On this target the most distinctive residue is a lysine, set on a helix beside an exposed strand, that draws the acidic residues of the binder's longest loop. The target is the Holliday junction resolvase RusA from Halanaerobium, an enzyme that cuts four-way DNA junctions. The binder is a nanobody, numbered here sequentially along its chain. Structures and binding changes alike are computational predictions; no measurement has confirmed them.

Target sequence: MEKFGFVVAGRPVPAQRMTQKSKWTKRARKSLQYQRDIAWLWKKASKGKKLKGDLKLSCEFYFNDKRHGDLSNLVKAVEDGLQYANAFDNDKQIKRYGKTGIFFDDEPRVVIRIEEI

Starting binder sequence: DVQLVESGGGLVQAGGSLRLSCAASGFTVSSYNMYWGRQAPGKGREWVSGIYAKGGITAYASSVKGRFTISRDNAKNTLYLQMNNLKPEDTALYYCVKDDDVDVLALNFDGLTIYWGQGTQVTVSS

Folding the sequences together gives this model.
């Protein structure tokens, strides 16, 4: 039963809907870069492991102000980043969420935990 | 050579507090992700807490969150673990841990290249 976790420093960035025009926006580019950052950090933290079977994902998003994106789009950014890293074959493998939400303190970050169930 | 020397353990009653220290040599504590781990008798090593090299980010195992605080003193090259409201299940040999990787704060020890200290015993009586 594999269990991994890591922290991504910096202000969490939500996933954006991508259209032909919107993909060139500064917001869309920032969202894609954040997902690539998550992917790179996963590969370092896990040595590129791929998780099998049913999964539980926890995402604690920390902000230092109340101007944040929607939780669902924040979670999607983490899922998309992990999928881009080949952390799993298909996001349908995610059957449960653990501790997941928006929290506030002085250190913007996301705390990511994922485990086989 | 990397050296990690833990101290501050002892016998304490449930509800009590201890502060553990880890004196480091051979490297600068503030340049690396640092961790505390523990090992109860007959059990494997357990990840307890971590502190990120590049800022004020800290992380804790759910069993200790709200009770334990990791910190460091860069002038003394020393890592600390403040342990409050101690419980009998906190009884363990506590280890200071250095990670070679400075980019990611890990929440488990699996797959990391790490250095361990000798440990300091904490015993919590009921």
């Amino acid at each position: 039963m594999e269990k991994f976790g890591f922290v991504v420093a910096g202000r969490p960035v939500p996933a954006q809907r991508m259209t032909q025009k919107s993909k060139w926006t500064k917001r869309a580019r920032k969202s894609l870069q954040y997902q690539r950052d998550i992917a790179w950090l996963w590969k370092k933290a896990s040595k590129g492991k791929k998780l099998k079977g049913d999964l539980k994902l926890s995402c604690e998003f920390y902000f230092n102000d109340k101007r944040h994106g929607d939780l669902s789009n924040l979670v999607k950014a983490v899922e998309d980043g992990l999928q881009y890293a080949n952390a799993f074959d298909n996001d349908k493998q995610i059957k449960r969420y653990g501790k997941t939400g928006i929290f506030f303190d002085d250190e913007p970050r996301v705390v990511i935990r994922i485990e086989e169930i | 050579d990397v050296q990690l020397v833990e101290s501050g353990g002892g016998l304490v009653q449930a509800g009590g507090s201890l502060r553990l220290s880890c004196a480091a040599s051979g490297f600068t504590v503030s340049s690396y992700n640092m961790y505390w781990g523990r090992q109860a008798p007959g059990k494997g090593r357990e990840w307890v807490s971590g502190i990120y090299a590049k800022g004020g980010i800290t992380a804790y195992a759910s069993s200790v969150k709200g009770r334990f605080t990791i910190s460091r003193d860069n002038a003394k090259n020393t890592l600390y673990l403040q342990m409050n409201n101690l419980k009998p299940e906190d009884t363990a040999l506590y280890y200071c841990v250095k990670d070679d990787d400075v980019d990611v704060l890990a929440l488990n020890f699996d797959g990391l290249t790490i250095y361990w200290g000798q440990g300091t015993q904490v015993t919590v009586s009921s």

The lysine is Lys44 of the target. In the starting model, binder residues Asp101 and Asp103, both in the third binding loop (CDR3), form salt bridges with it. Further along that loop, Leu105 and Leu107 pair backbone to backbone with target Val7 and Gly5, so the loop runs beside the target strand. Val104 rests on target Phe6 and Leu41, and the Asn108 side chain hydrogen-bonds to the backbone of Gly5. From the second loop (CDR2), Tyr52 and Ile57 cover target Ala9, and Ile57 also touches Glu107 and Arg109. One blemish is framework Lys65, which sits near target Lys99, like charge facing like.

Each step below is compared with the parent sequence, meaning the best design so far.

## Step 1: L107W

Taken on its own, L107W appears to disfavor binding strongly, by prediction, and the parent sequence stays. Leu107, in CDR3, pairs with the Gly5 backbone and lies against target Gly5, Phe6, Val7 and Arg113. With tryptophan, the model settles on no reliable placement, so no new contacts can be read. A plausible reason is size: the large ring system may not fit where leucine sat.

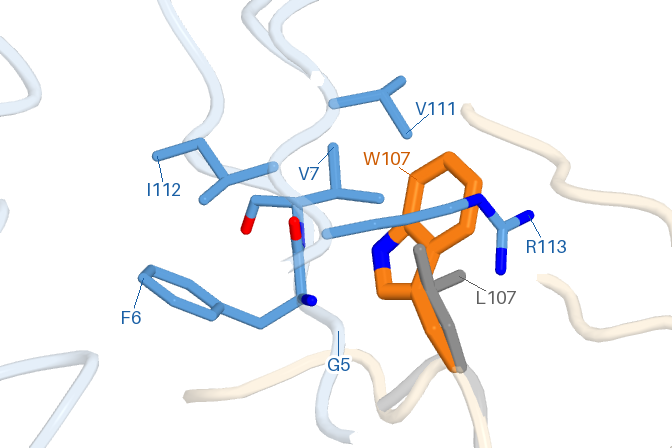
Close-up of L107W laid onto the earlier design's pose, with the old side chain in gray, the new one in orange, and target Gly5, Phe6, Val7, Val111, Ile112 and Arg113 in blue. These views use one predicted model apiece and draw its polar contacts as dashes; the text goes by what most predictions agree on, which may be fewer bonds.

## Step 2: I57L and G111L

Record for I57L with G111L. Predicted outcome: large loss of affinity; the parent sequence stays. Ile57 in CDR2 covers target Ala9, Glu107 and Arg109, while Gly111 in CDR3 only grazes Lys47. The model of the pair is too uncertain to show what replaces these contacts. The two replacements came together, so neither can be blamed alone, and the contacts offer no explanation.

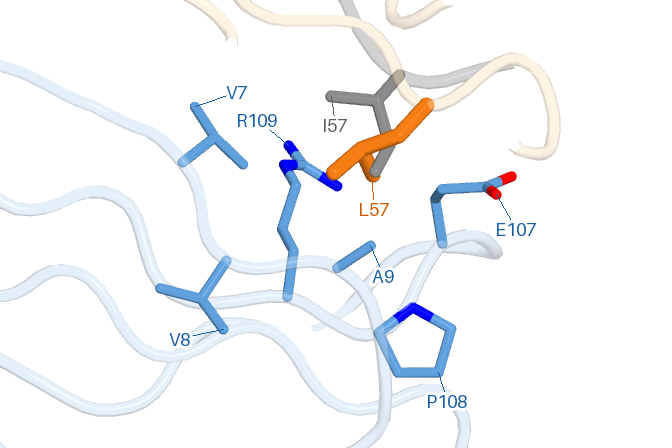
Close-up of I57L near target Val7, Val8, Ala9, Glu107, Pro108 and Arg109.

## Step 3: Y52G

Mutation: Y52G. The predicted binding call is much weakened relative to the running best, and the parent sequence stays. Tyr52, in CDR2, lays its ring against target Ala9. Glycine has no side chain to do this, and the predicted complex loses its definition. The likely cost is the missing nonpolar surface over Ala9.

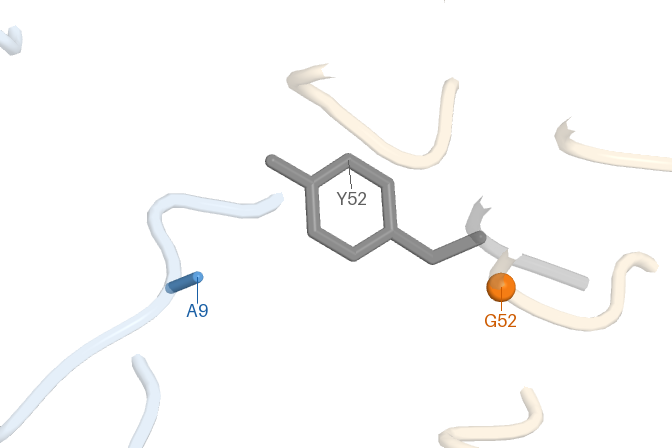
Close-up of Y52G beside target Ala9.

## Step 4: I57Q and D101Q

I57Q and D101Q were evaluated together for their effect on binding to the target, and the predicted call is strongly unfavorable. The parent sequence is kept. Ile57 gives nonpolar cover to Ala9, Glu107 and Arg109; Asp101 contacts Lys44 and forms a salt bridge with it. No dependable arrangement emerges for the pair. Glutamine is uncharged, so a lost salt bridge may contribute, but the two effects cannot be separated.

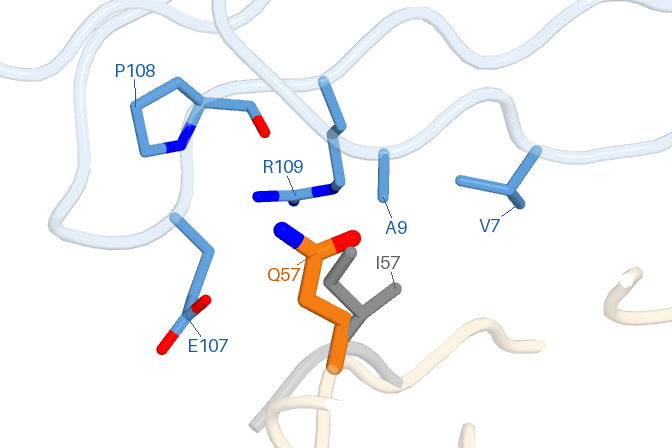
Close-up of I57Q laid onto the earlier design's pose, with target Val7, Ala9, Glu107, Pro108 and Arg109.

## Step 5: L105M and L107D

Taken together, L105M and L107D appear to disfavor binding strongly, by prediction; the parent sequence stays. These two CDR3 leucines supply the backbone pairing with Val7 and Gly5 as well as nonpolar contact along the strand. The paired variant gives no trustworthy interface to compare. Putting a charge where leucine met largely nonpolar surface may hurt, though the methionine could share the blame.

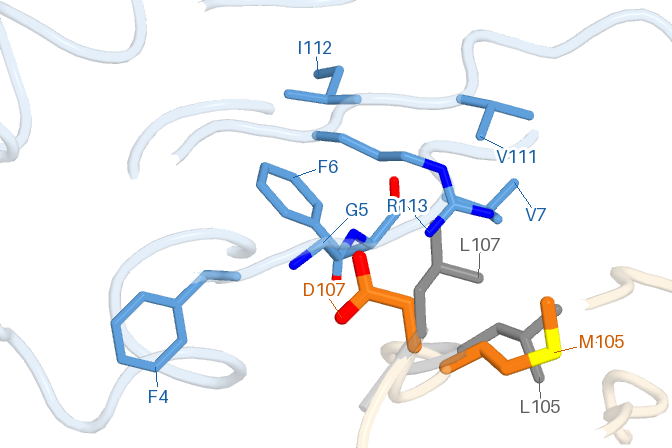
Close-up of L105M and L107D laid onto the earlier design's pose, with target Phe4, Gly5, Phe6, Val7, Val111, Ile112 and Arg113.

## Step 6: I114L

Record for I114L. Predicted outcome: gain of affinity, and the replacement is carried forward. Residue 114 lies near the end of CDR3 and has no steady contact with the target, either as isoleucine or as leucine. The interface contacts therefore do not explain the gain.

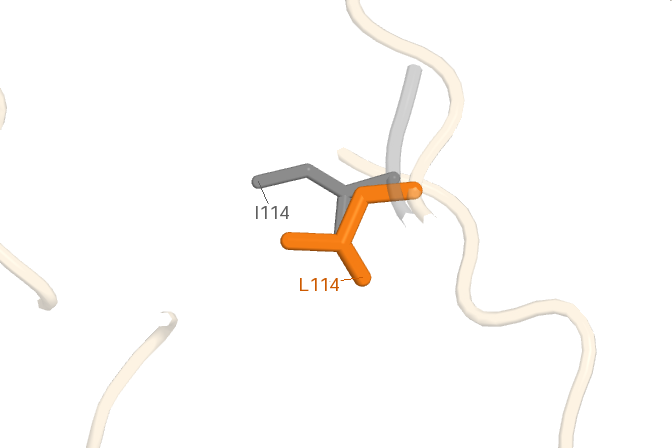
Close-up of I114L, with no target residue close enough to be drawn.

## Step 7: L105Y

Mutation: L105Y. The predicted binding call is much weakened relative to the running best, so the parent sequence stays. Leu105 pairs with the Val7 backbone and rests its side chain on the same residue. With tyrosine, the pose is too unsettled to say whether either contact survives. The larger, more polar side chain may be poorly accommodated beside Val7.

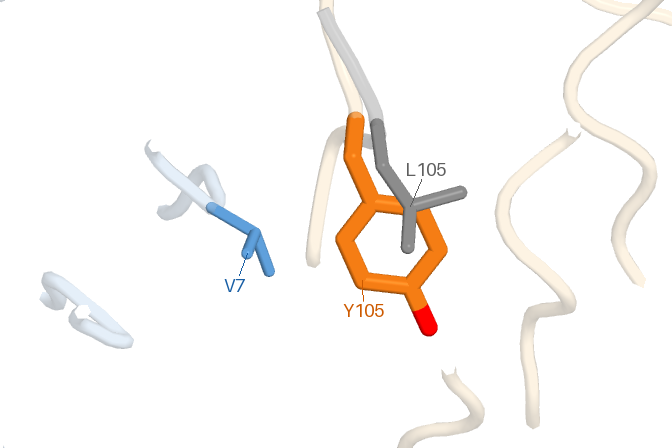
Close-up of L105Y beside target Val7.

## Step 8: N33T and D110E

N33T and D110E were evaluated together for their effect on binding to the target, and the predicted call is favorable. Both are carried forward. Residue 33, in the first loop (CDR1), has no steady target contact before or after. Asp110, in CDR3, grazes Ala45; Glu110 instead sits near target Glu2, a like-charge approach that should not help. Elsewhere, Asp101 gains contact with Lys44, while Asp103 loses contact with Lys44 and Val104 with Phe6. This mixed picture does not explain the gain, nor show which replacement brings it.

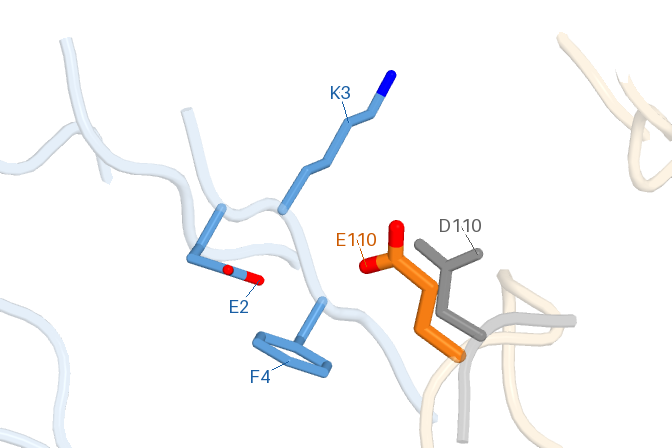
Close-up of D110E near target Glu2, Lys3 and Phe4.

## Step 9: G56S

Taken on its own, G56S appears to favor binding, by prediction, and it joins the parent sequence. Gly56, in CDR2, makes no steady contact with the target. Ser56 forms a hydrogen bond to target Glu107. A small polar side chain suits an acidic neighbor, and that new bond is the likely source of the gain.

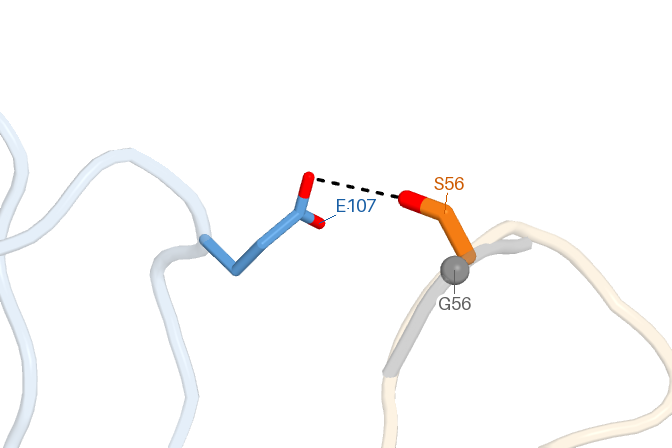
Close-up of G56S beside target Glu107.

## Step 10: D103L and G111D

Record for D103L with G111D. Predicted outcome: large loss of affinity; the parent sequence stays. Asp103 now rests on target Trp40, and Leu103 only skims Trp40 and Leu41. Gly111 brushes Lys44, Ala45 and Lys47, whereas Asp111 forms a salt bridge with Lys47. The new charge pair evidently does not rescue the design. Weaker contact at Trp40 may matter, but the pair leaves this unresolved.

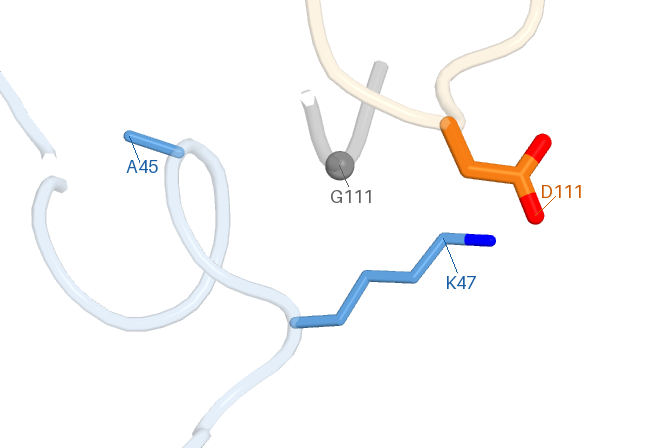
Close-up of G111D near target Ala45 and Lys47.

## Step 11: D101Y

Mutation: D101Y. The predicted binding call is much weakened relative to the running best, and the parent sequence stays. Asp101 both touches Lys44 and forms a salt bridge with it. Tyr101 still touches Lys44, but the salt bridge is gone. Since contact persists, the lost negative charge is the likeliest reason.

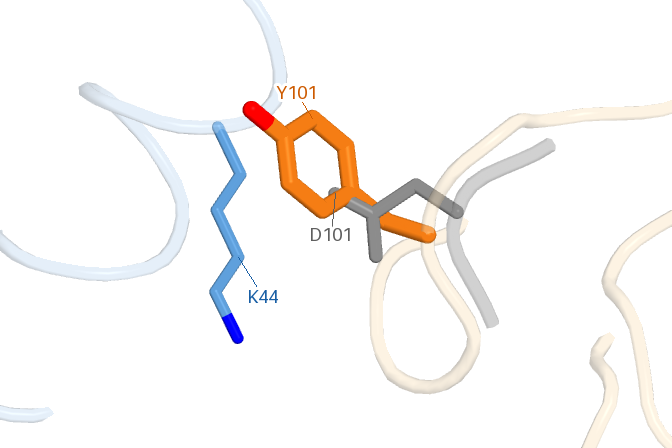
Close-up of D101Y beside target Lys44.

## Step 12: Y52R

Y52R was evaluated for its effect on binding to the target, and the predicted call is unfavorable, though not drastically so. The parent sequence stays. Arg52 still lies over Ala9, as Tyr52 does, but neighboring Ile57 loses its contact with Arg109. A positive charge added near target Arg109 may be unwelcome.

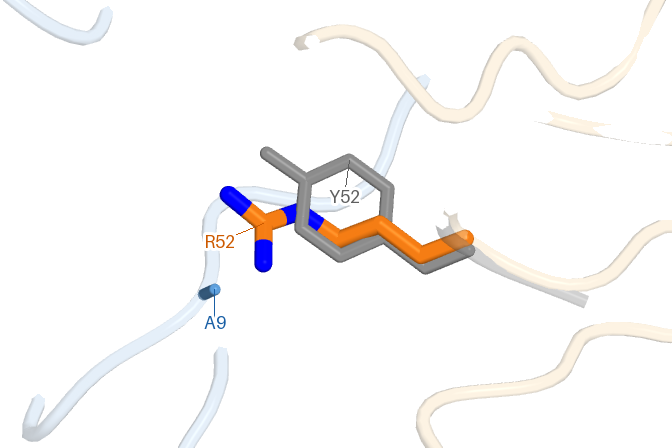
Close-up of Y52R beside target Ala9.

## Step 13: L107V

Taken on its own, L107V appears to disfavor binding strongly, by prediction, and the parent sequence stays. Val107 keeps the backbone pairing with Gly5, adds a backbone hydrogen bond to Arg113, and exchanges Phe6 for Val111. Lys65 also gains a hydrogen bond to target Tyr62. Against that, Ser56 loses its bond to Glu107, Ile57 its contact with Arg109, and Val104 its contact with Leu41. Valine's shorter side chain may fill the site less well, with losses spreading beyond it.

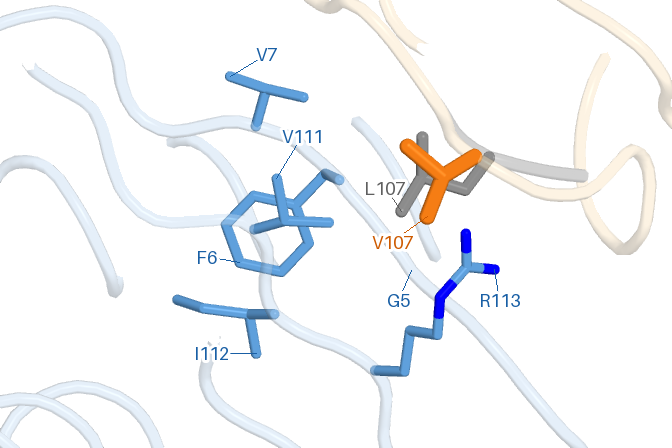
Close-up of L107V near target Gly5, Phe6, Val7, Val111, Ile112 and Arg113.

## Step 14: L107Q

Record for L107Q. Predicted outcome: large loss of affinity, with the parent sequence unchanged. Leu107 joins its Gly5 backbone pairing to nonpolar contact with Gly5, Phe6 and Arg113. The glutamine model is too indefinite to assign contacts. Glutamine is similar in length but polar, so it probably suits the side chain of Phe6 poorly.

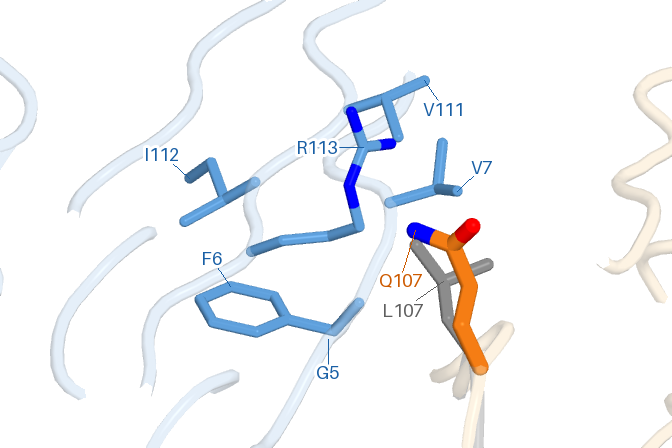
Close-up of L107Q near target Gly5, Phe6, Val7, Val111, Ile112 and Arg113.

## Step 15: L105P

Mutation: L105P. The predicted binding call is much weakened relative to the running best; the parent sequence stays. Leu105 pairs through its backbone with Val7. Proline lacks the backbone N–H that other residues have, so it probably disrupts this pairing. The model itself gives no clear interface to check.

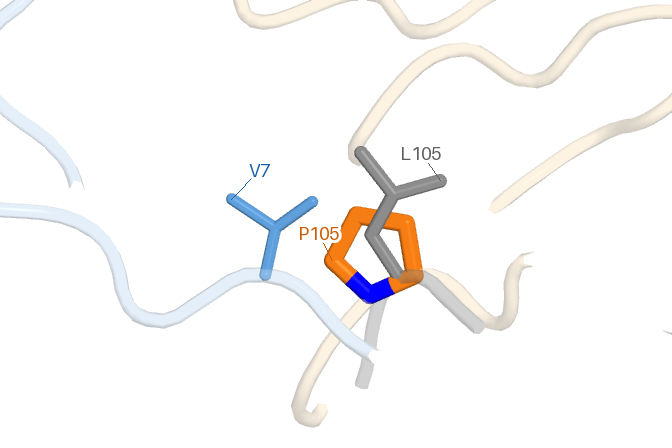
Close-up of L105P laid onto the earlier design's pose, beside target Val7.

## Step 16: G111E

G111E was evaluated for its effect on binding to the target, and the predicted call is unfavorable, by a moderate margin. The parent sequence stays. Gly111 merely brushes Lys44, Ala45 and Lys47. Glu111 reaches much more: Phe4, Ser46, Lys47 and Lys49, with a salt bridge to Lys49. The contacts improve on paper, so they do not explain the loss.

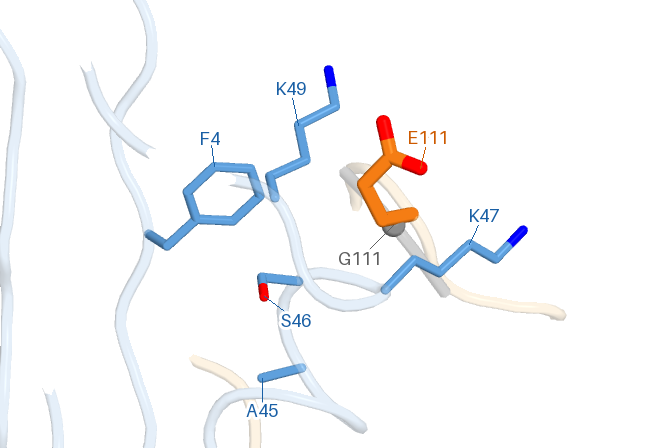
Close-up of G111E near target Phe4, Ala45, Ser46, Lys47 and Lys49.

## Step 17: L107Y

Taken on its own, L107Y appears to disfavor binding strongly, by prediction, and the parent sequence stays. Tyrosine replaces the leucine that meets Gly5, Phe6 and Arg113, and the modelled complex no longer holds a definite position. The ring is bulkier than leucine and carries a hydroxyl, either of which may be a poor match here.

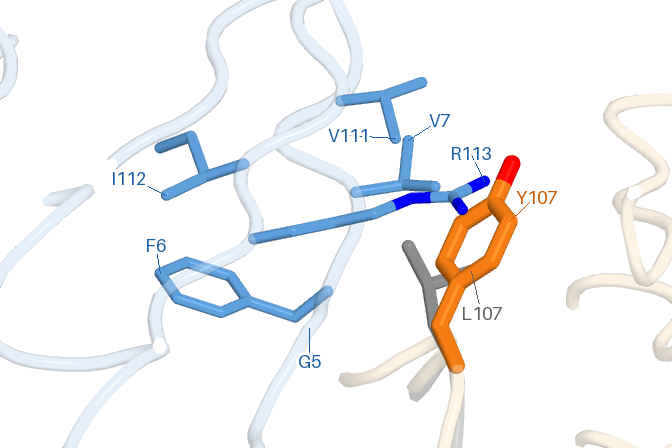
Close-up of L107Y near target Gly5, Phe6, Val7, Val111, Ile112 and Arg113.

## Step 18: V104L

Record for V104L. Predicted outcome: gain of affinity, and the replacement is carried forward. Val104, in CDR3, rests on target Leu41. Leu104 lies instead against Lys44 and Ala45 on the same helix. Leucine's greater length may give it better nonpolar cover there.

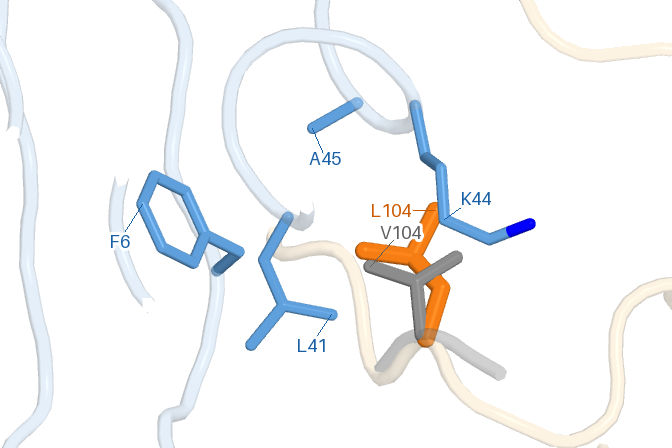
Close-up of V104L near target Phe6, Leu41, Lys44 and Ala45.

## Where the design ends up

The overall best is the parent sequence after V104L. It carries I114L, N33T, D110E, G56S and V104L, and is predicted to bind far better than the starting design.

Final binder sequence: DVQLVESGGGLVQAGGSLRLSCAASGFTVSSYTMYWGRQAPGKGREWVSGIYAKGSITAYASSVKGRFTISRDNAKNTLYLQMNNLKPEDTALYYCVKDDDVDLLALNFEGLTLYWGQGTQVTVSS

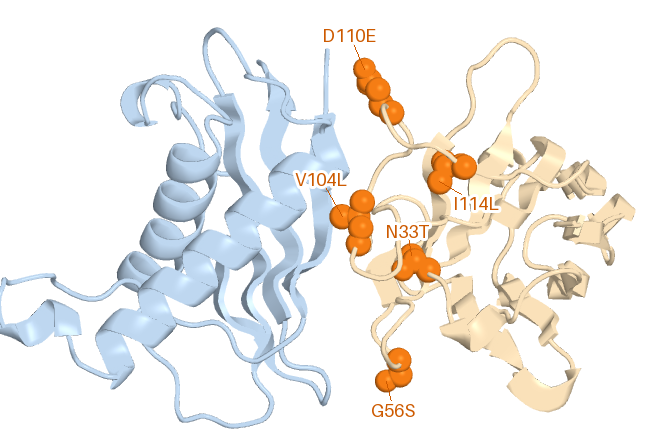
The whole final complex, with the target in pale blue, the binder in pale orange, and the side chains that differ from the start as orange spheres.

## What this target wants from a binder

The predictions favor a CDR3 that runs along the target's Gly5–Val7 strand with leucine at 105 and 107. Position 107 is the strictest: tryptophan, valine, glutamine and tyrosine each cost heavily on their own, so neither more bulk, less bulk nor added polarity is tolerated. At 105, tyrosine and proline each fail alone; methionine was tried only alongside L107D and remains open.

Facing the helix, position 101 favors a negative charge for Lys44, since tyrosine keeps the contact but loses the salt bridge. Position 104 favors leucine over valine. Asp103 is worth keeping, though its only replacement came with another. Glycine at 111 also looks best left alone: glutamate there is predicted to weaken binding despite a new salt bridge, a reminder that added contacts do not guarantee a gain.

In CDR2, position 52 favors tyrosine over Ala9, with glycine costing more than arginine. Serine at 56 is favored for its hydrogen bond to Glu107. Isoleucine at 57 makes useful-looking contacts, but its replacements were never tested alone.

The gain from N33T with D110E cannot be divided between them, and that from I114L has no explanation at the interface. Two like-charge approaches remain in the final model, Lys65 near target Lys99 and Glu110 near target Glu2, and both are reasonable places to look next.